# Nanobody design against a bacterial BspA family leucine-rich repeat surface protein

Target sequence: MKYTPKTKKELKTLCNDLSINLGDIDTSLITDMSQLFLNTERMNFSGIENWNVSNVEDMYSMFSDCKNFTSDLSRWNVSNVEDMRGMFYGCNSFTSDLSKWDTNKVIDMAFMFCDCNSFNADLSNWNVSNVEDMSYMFFHCKNFTSDLSRWNVSNVENMRGMFDDIPGYIKPNWCE

Starting nanobody, numbered sequentially along the chain: EVQLVESGGGLVQAGGSLRLSCVASGITDLDGEMAWYRQPPGNERDWVATIVYGFQLYADSVKGRFTVSRDNAKNTLYLQMNSLEPEDTATYYCWDFESKIWGQGTLVTVSS

Predicted complex (target, then binder):
């Protein structure tokens, strides 16, 4: 690891330097990654798969509009994350297997996979019991087929547009 | 009470651009859901675009040509319409989800 940023600002400066390989960054001290790649010119995310995100609490819009983002995030420890709103909004090529993510602390998933046209991970085992907002979560998620019938959505206050425009998708009984 | 006033409509040739404005008063949630709809002559009102927080959603017929935005300092919702086609001819309405209030509309006519 060549870089150990202590602040979000330091981390964002490194991420905006296209000559830096993301795998050279030790992210273990970072708690806030909100909007980290929003409006990025970066096309190469190689090495991000190995980031230590175990202390991250906020991933709001982290990869928003990263149309070519394809990295495998299956090994990320997201167990302390509370905000995933818009995290993959507009990630048209994103297909990572997120089935093993521990989402128990997440409060907000609004727009999380909105316009993720390629995304179809098995999310059936996610713990969403603390989530309060799922509005537009899968809007336009054209290939999504995951069976969410077992989700505990008892704290969700907003499901507006959650499954709109997904061809052939059978909504769970708890959705309206 | 919420009031919405649209402006910026007019006559434009195909391929042209217009920017619509919707001045909103009485809005208490500046990150709340607002939308543009349009009603073509003799047809039903169709959804065009939605903004909520910093996220934008578009109908397929306008994606890539229209951009919805807002300026919270001015309490104004915008619709930038580029590459206009005759099929875009309609009265355009601003809509606020929380209050369920519509504006009175602004007419856009796109000539071929």
């Amino acid at each position: 690891m060549k870089y150990t940023p202590k602040t979000k600002k330091e981390l964002k400066t490194l991420c905006n330097d296209l000559s830096i390989n993301l795998g050279d960054i030790d992210t273990s001290l970072i708690t806030d990654m909100s909007q980290l790649f929003l409006n990025t010119e970066r096309m190469n995310f190689s090495g991000i798969e190995n980031w230590n995100v175990s202390n991250v609490e906020d991933m709001y819009s982290m990869f928003s509009d990263c149309k070519n983002f394809t990295s495998d995030l299956s090994r990320w420890n997201v167990s302390n994350v509370e905000d995933m709103r818009g995290m993959f909004y507009g990630c048209n090529s994103f297909t990572s297997d997120l089935s093993k993510w521990d989402t128990n602390k997440v409060i907000d998933m609004a727009f999380m996979f909105c316009d993720c046209n390629s995304f179809n991970a098995d999310l059936s085992n996610w713990n969403v019991s603390n989530v309060e907002d799922m509005s537009y979560m899968f809007f336009h998620c054209k290939n999504f087929t995951s069976d969410l019938s077992r989700w505990n959505v008892s704290n969700v206050e907003n499901m507006r547009g959650m499954f709109d425009d997904i061809p052939g998708y059978i909504k769970p009984n708890w959705c309206e | 009470e919420v009031q919405l006033v649209e402006s910026g409509g007019g006559l434009v040739q195909a391929g042209g651009s217009l920017r619509l404005s919707c001045v909103a008063s009485g809005i208490t949630d500046l990150d709340g859901e607002m939308a543009w709809y349009r009603q073509p002559p003799g047809n039903e009102r169709d959804w065009v675009a939605t903004i909520v927080y910093g996220f934008q959603l578009y109908a397929d017929s306008v994606k890539g040509r229209f951009t919805v935005s807002r300026d919270n300092a001015k309490n104004t919702l915008y619709l930038q319409m580029n590459s206009l086609e005759p099929e875009d001819t309609a009265t355009y309405y601003c809509w606020d989800f929380e209050s369920k209030i519509w504006g009175q509309g602004t007419l856009v006519t796109v000539s071929s």

The complexes described here are computer models, and every binding outcome is a prediction drawn from them, not a measurement.

## Round 1: Phe55→Trp

Phe55→Trp, in the binder's CDR2, is predicted to diminish binding sharply. Phe55 nestles among the target's Tyr60, Arg85, Gly86, Tyr89 and Phe111, whereas the tryptophan variant yields no reliable complex. The larger ring may not fit this niche, and the starting design is kept.

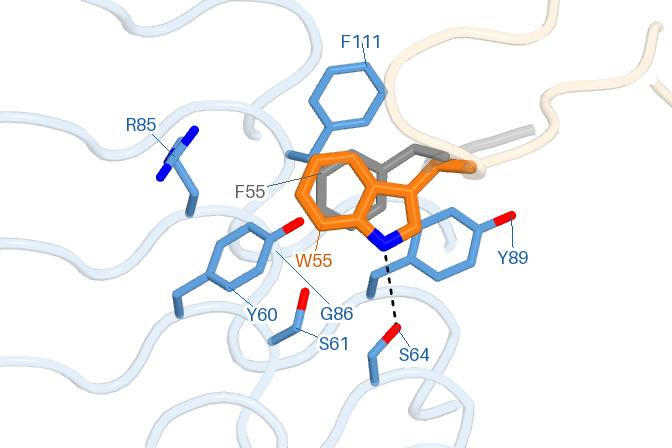
Phe55→Trp near target Tyr60, Arg85, Gly86, Tyr89 and Phe111, with the old side chain gray, the new one orange and target residues blue. Throughout, dashed lines are the polar contacts of just the one model drawn; only those that persist from model to model count as bonds in the text.

## Round 2: Phe55→Leu, Leu57→Pro, Tyr58→Asn

With Phe55→Leu, Leu57→Pro and Tyr58→Asn, all in CDR2, predicted affinity is much lower. Leu57 normally lies against the target's Phe111, Tyr136 and Phe139, while Tyr58 only grazes target His140. The variant cannot be placed with confidence, and the loss cannot be assigned to one replacement.

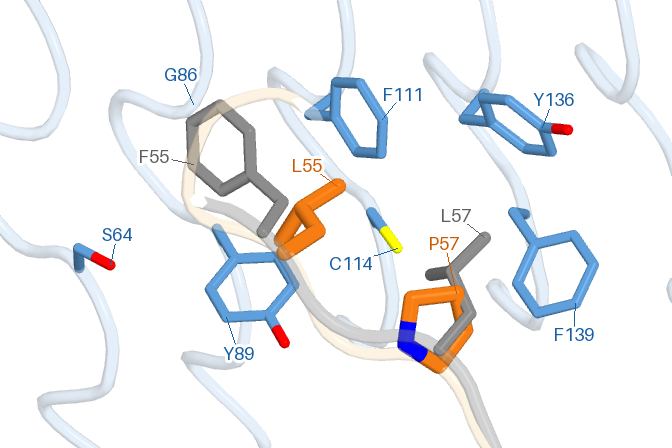
Phe55→Leu and Leu57→Pro, overlaid on the earlier pose, near target Tyr89, Phe111, Tyr136 and Phe139.

## Round 3: Tyr53→Lys, Gln56→Arg

Tyr53→Lys and Gln56→Arg in CDR2 are predicted to boost binding, giving a new best design so far. Tyr53 rested on the target's Arg85 and Phe111. Lysine instead forms a salt bridge with target Asp133, which may outweigh sitting near the positive Arg85, although neither replacement is tested alone.

Position 56 keeps its backbone hydrogen bond to target Tyr89. Nearby, the binder's Val52 gains contact with target Tyr136, and Leu57 loses contact with target Phe111.

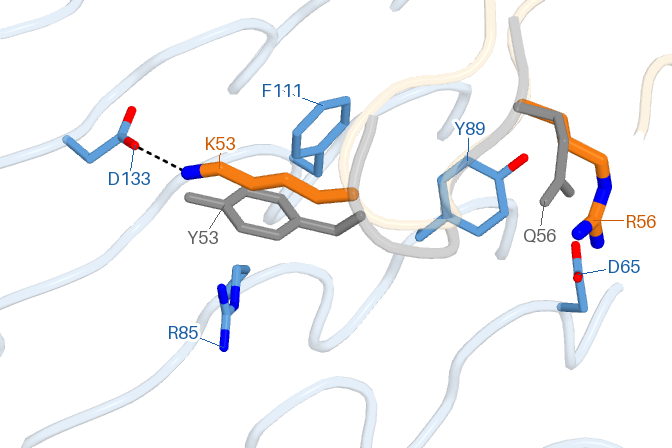
Tyr53→Lys and Gln56→Arg near target Arg85, Tyr89, Phe111 and Asp133.

## Round 4: Lys53→Leu, Leu57→Ile, Phe97→Tyr

After Lys53→Leu, Leu57→Ile and the CDR3 replacement Phe97→Tyr, predicted binding is essentially unchanged, and none is carried forward. Leu53 gives up the salt bridge and merely brushes target Arg85, while Val52 loses target Tyr136. Ile57 still meets the target's Tyr136 and Phe139, and Tyr97 lies on target Arg160 as phenylalanine did.

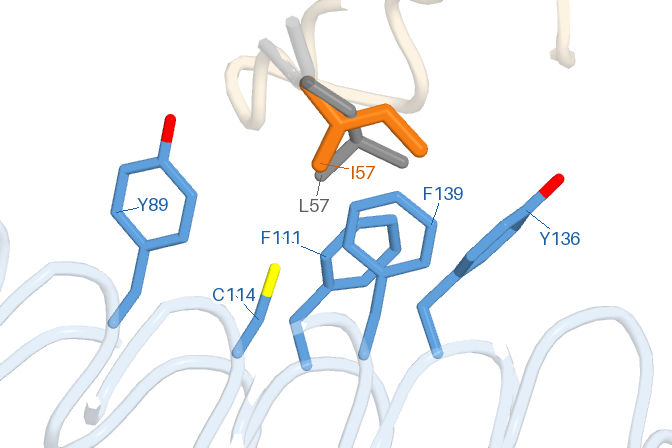
Leu57→Ile near target Phe111, Tyr136 and Phe139.

## Round 5: Leu57→Ile, Phe97→Tyr

Leu57→Ile and Phe97→Tyr, this time with Lys53 retained, have no clear predicted effect and are not kept. Both preserve the size and contacts of the old side chains. Comparison with round 4 suggests that lysine and leucine serve about equally well at position 53 in this setting.

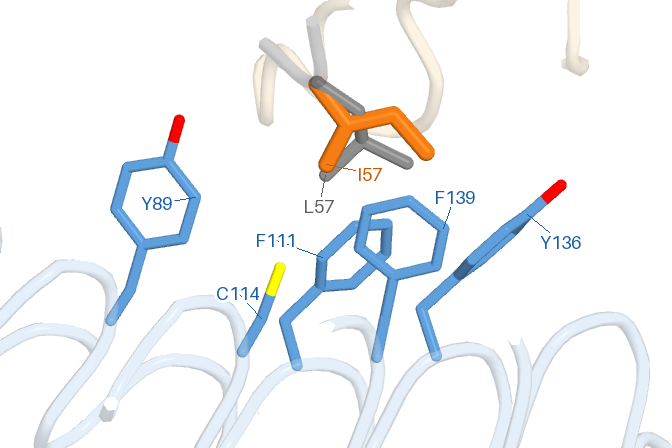
Leu57→Ile beside target Tyr89, Tyr136 and Phe139.

## Round 6: Arg56→Asn, Phe97→Pro

The predicted effect of Arg56→Asn with Phe97→Pro is negative. Asn56 retains the backbone hydrogen bond to target Tyr89, but Pro97 hardly reaches target Arg160. Aromatic rings pack well against arginine's flat charged group, so losing the ring is a plausible, though unisolated, cause.

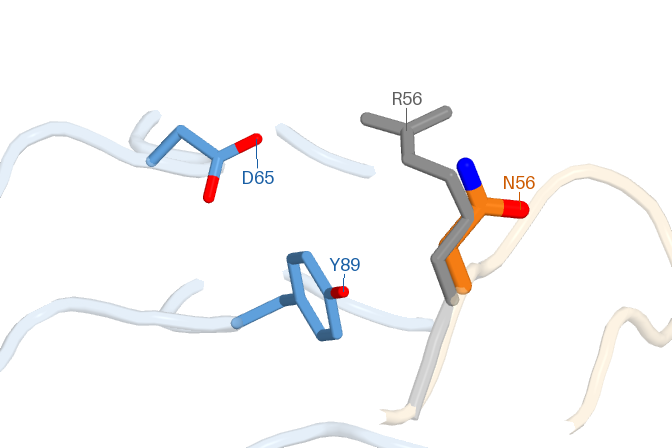
Arg56→Asn near target Asp65 and Tyr89.

## Round 7: Phe55→Ile, Leu57→Met

Phe55→Ile with Leu57→Met makes a far poorer predicted binder, with no dependable pose. Both side chains remain hydrophobic, so that property alone seems insufficient for the aromatic patch around the target's Tyr89, Phe111 and Tyr136.

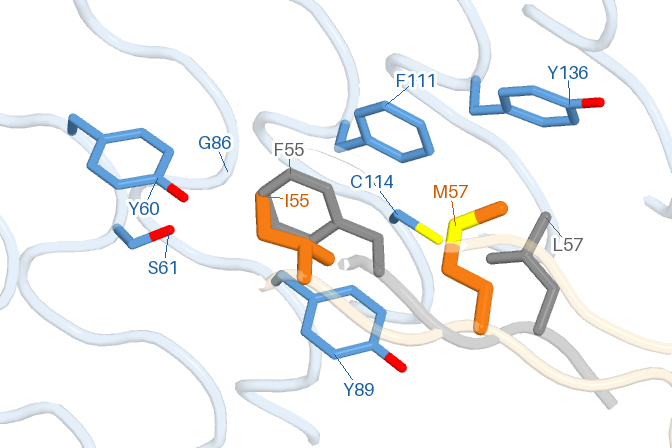
Phe55→Ile and Leu57→Met near target Tyr89, Phe111 and Tyr136.

## Round 8: Val52→Ile, Phe55→Ile, Arg56→Asp

For Val52→Ile, Phe55→Ile and Arg56→Asp, predicted binding is greatly reduced. The replacements enlarge a side chain touching the target's Phe111 and Tyr136, remove a ring and reverse a charge. No trustworthy complex emerges, but Ile55 is shared with round 7 and is a likely contributor.

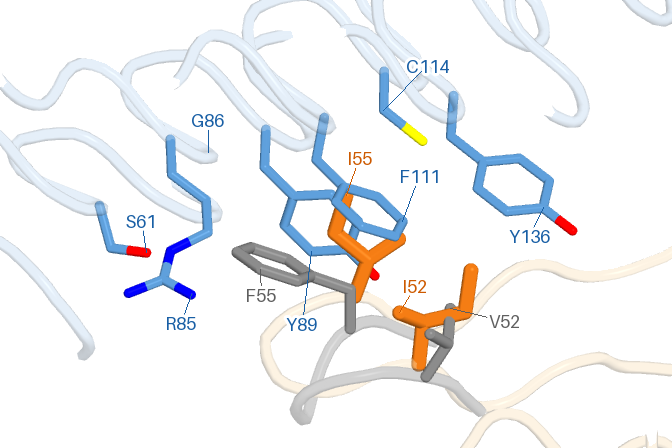
Phe55→Ile and Val52→Ile, overlaid on the earlier pose, near target Arg85, Tyr89, Phe111 and Tyr136.

## Round 9: Leu57→Phe

Leu57→Phe lowers predicted affinity. The ring keeps leucine's contacts with the target's Tyr136 and Phe139 and adds one with Phe111, so the contacts do not explain the decline. Touching more of the target does not necessarily mean fitting it better.

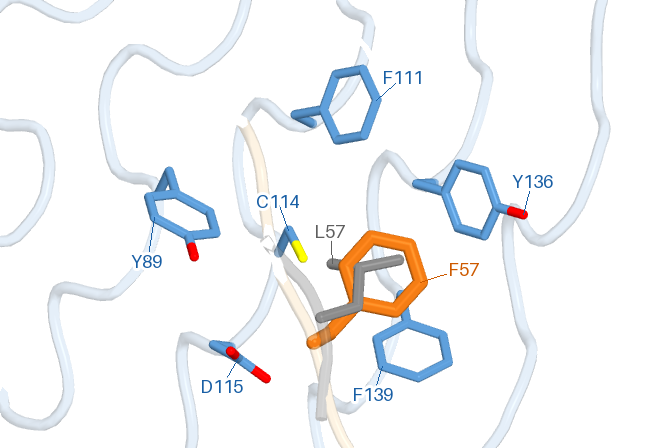
Leu57→Phe among target Phe111, Tyr136 and Phe139.

## Round 10: Phe55→Leu

Phe55→Leu alone has a strongly negative predicted effect and leaves the binding pose uncertain. Since the larger tryptophan also fares badly on its own, the niche between the target's Arg85, Gly86, Tyr89 and Phe111 appears to select for phenylalanine's size and flat shape.

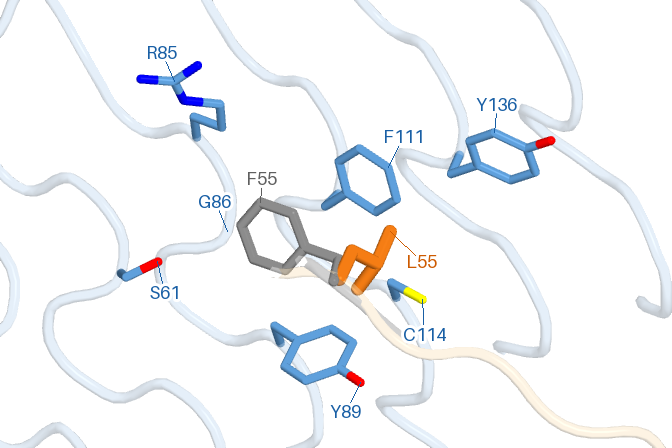
Phe55→Leu, overlaid on the earlier pose, near target Arg85, Gly86, Tyr89 and Phe111.

## Round 11: Glu33→Phe, Lys53→Arg

Glu33→Phe in CDR1, together with Lys53→Arg, is predicted to diminish binding severely, and no convincing complex is found. Glu33 hydrogen-bonds to target Tyr136 and forms a salt bridge with target Arg160, and phenylalanine can do neither. Arg53 conserves the charge, which makes position 33 the likelier cause.

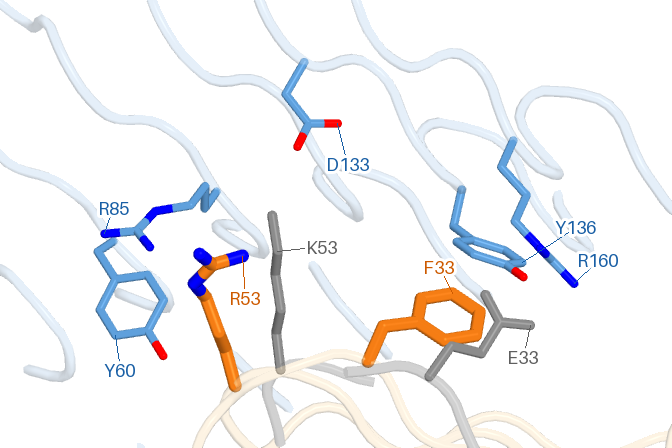
Glu33→Phe and Lys53→Arg near target Arg85, Asp133, Tyr136 and Arg160.

## Round 12: Phe55→Asp, Leu57→Val

Phe55→Asp and Leu57→Val leave predicted affinity far lower. Asp55 forms a salt bridge with target Arg85 and touches Phe111, but loses the target's Tyr60, Gly86 and Tyr89. Val57 keeps leucine's partners and adds target Phe111.

Elsewhere, Lys53 trades its bridge to target Asp133 for packing against Arg85, and Val52 loses target Tyr136. The new charge pair apparently cannot make up for these losses.

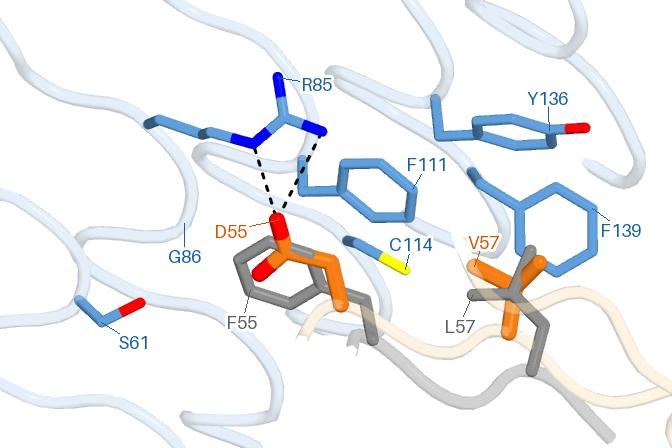
Phe55→Asp and Leu57→Val near target Arg85, Gly86, Phe111, Tyr136 and Phe139.

## Round 13: Leu30→Lys, Val52→Tyr, Phe97→Tyr

With Leu30→Lys, Val52→Tyr and Phe97→Tyr, predicted binding is improved, and all three enter the best design so far. Tyr52 keeps valine's contacts with the target's Phe111 and Tyr136, extends to Arg160, and hydrogen-bonds to Asn158 and Arg160. The binder's Leu57 also regains target Phe111.

Position 30, in CDR1, makes no stable target contact before or after, and Tyr97 still rests on target Arg160. Tyr52 is therefore the probable source of the gain, though no variant isolates it.

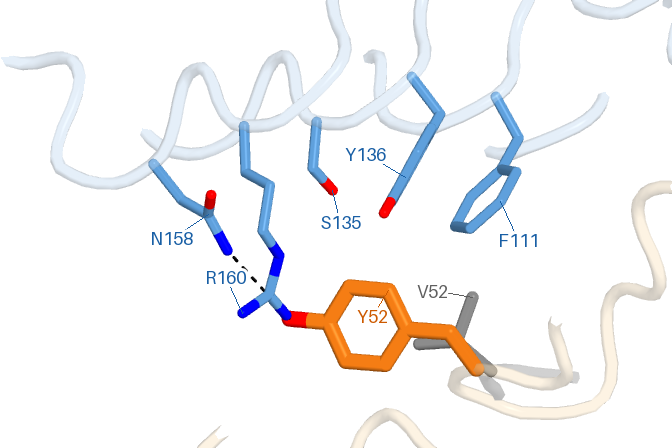
Val52→Tyr near target Phe111, Tyr136, Asn158 and Arg160.

## Round 14: Glu33→Ser, Lys53→Gly, Tyr97→Ala

Trimming side chains through Glu33→Ser, Lys53→Gly and Tyr97→Ala gives a much poorer predicted binder. Ser33 loses the hydrogen bond to target Tyr136 and scarcely touches target Arg160, while Gly53 and Ala97 have no lasting contacts. Tyr52 also lets go of Arg160. Both replaced salt bridges and most of the grip on this arginine disappear together, which probably explains the drop.

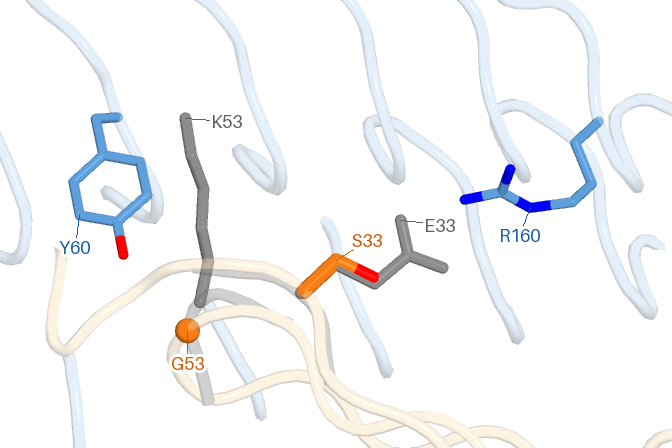
Glu33→Ser and Lys53→Gly near target Tyr60 and Arg160, with the old binder overlaid on the new pose.

## Round 15: Arg56→Gly

Arg56→Gly leaves predicted binding about the same, and Arg56 stays. The hydrogen bond to target Tyr89 comes from the backbone, so glycine makes it too. The arginine side chain seems to add little, which points toward Lys53 as the useful replacement in round 3.

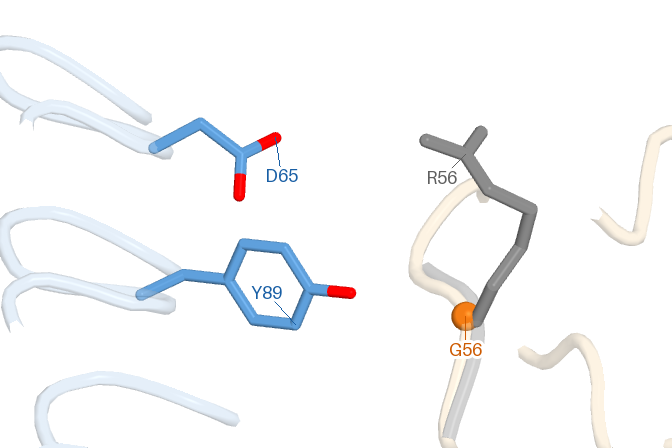
Arg56→Gly near target Asp65 and Tyr89.

## Round 16: Lys53→Leu

The predicted effect of Lys53→Leu is positive, and this variant becomes the best design so far. Leucine gives up the salt bridge to target Asp133 and packs against the target's Arg85 and Phe111, while Phe55 loses contact with target Tyr60.

Nonpolar packing may be worth more here than the charge pair. In round 4, Leu53 only brushed Arg85 and brought no predicted gain, so its value seems to depend on its neighbors, possibly Tyr52.

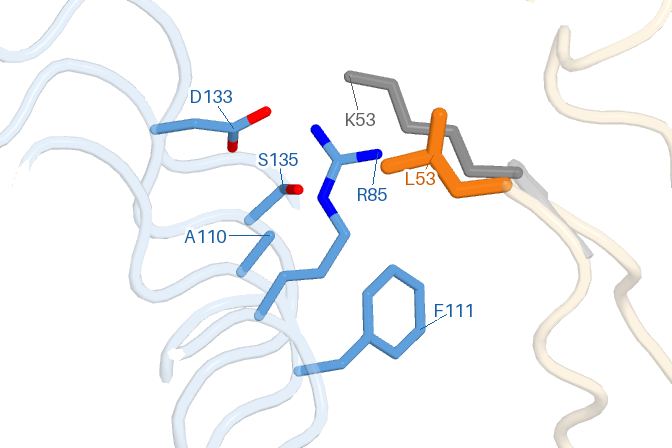
Lys53→Leu near target Arg85, Phe111 and Asp133.

## Round 17: Glu33→Lys, Thr50→Lys, Tyr97→Glu

Predicted binding is heavily reduced by Glu33→Lys, Thr50→Lys and Tyr97→Glu, with no reliable pose to inspect. Lys33 would put a positive charge where glutamate paired with target Arg160, and Glu97 removes the ring resting on that arginine. Thr50, in CDR2, had no consistent target contact. Any of the three could contribute.

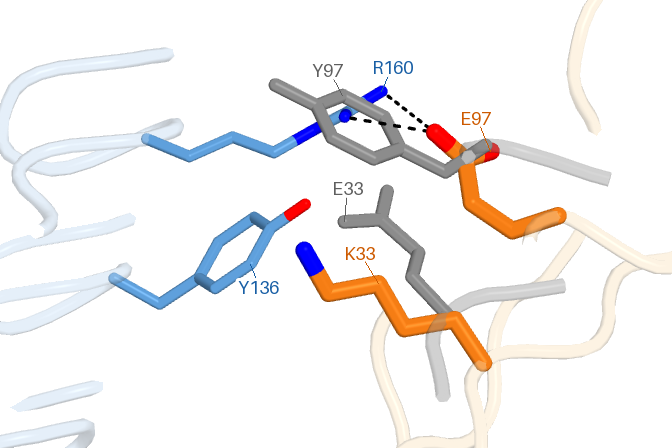
Glu33→Lys and Tyr97→Glu near target Tyr136 and Arg160.

## Round 18: Leu53→Val, Phe55→Lys, Tyr58→Leu

Leu53→Val, Phe55→Lys and Tyr58→Leu produce a far poorer predicted binder that docks differently. Val53 moves from the target's Arg85 and Phe111 to its Leu38, Asp65 and Tyr89. Lys55 keeps only Tyr89 of its former partners and forms a salt bridge with target Asp115, while Leu58 has no regular contact. As in round 12, a new salt bridge does not appear to compensate for leaving the aromatic niche.

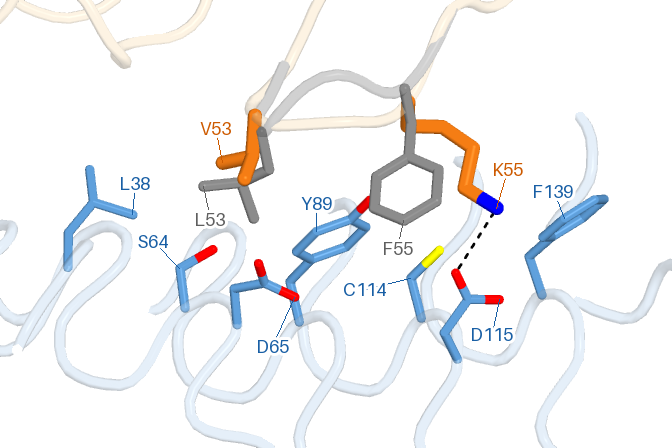
Phe55→Lys and Leu53→Val near target Leu38, Asp65, Tyr89 and Asp115, with the old binder overlaid on the new pose.

## The final design

The best design overall comes from round 16 and differs from the start by Leu30→Lys, Val52→Tyr, Tyr53→Leu, Gln56→Arg and Phe97→Tyr. Its predicted affinity is much higher than the starting design's, and its interface is modeled with confidence.

Final sequence: EVQLVESGGGLVQAGGSLRLSCVASGITDKDGEMAWYRQPPGNERDWVATIYLGFRLYADSVKGRFTVSRDNAKNTLYLQMNSLEPEDTATYYCWDYESKIWGQGTLVTVSS

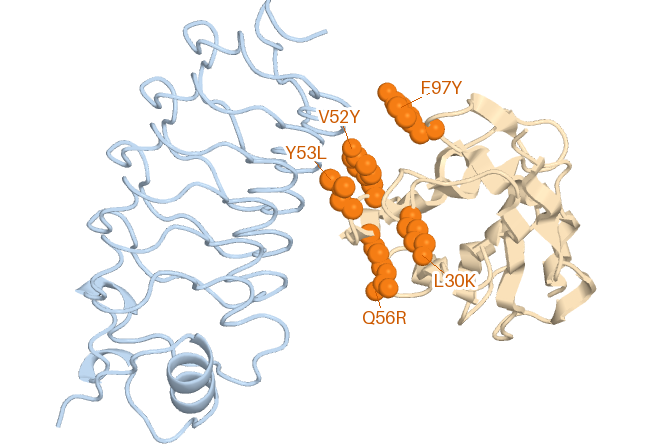
The final complex, with the target pale blue, the binder pale orange and side chains that differ from the start as orange spheres.

## What this target wants from a binder

The predictions favor a CDR2 that fits closely around the target's Phe111. Binder position 55 is the most demanding, preferring phenylalanine against target Arg85, Gly86, Tyr89 and Phe111. Tyrosine at 52 combines packing with a hydrogen bond to target Asn158, and alongside it leucine is favored at 53. Position 57 suits leucine, and apparently isoleucine, against target Tyr136 and Phe139. Position 56 contributes through its backbone and tolerates even glycine.

Around target Arg160, the models favor glutamate at binder position 33 and phenylalanine or tyrosine at 97. The framework adds untested contacts: Trp47 on target Phe139, Lys63 paired with target Asp115, and Asp60 paired with target Lys142 despite lying near target Asp165.

The predictions argue against larger, aliphatic or charged side chains at 55, phenylalanine at 57, and combinations that remove Glu33 or the ring at 97.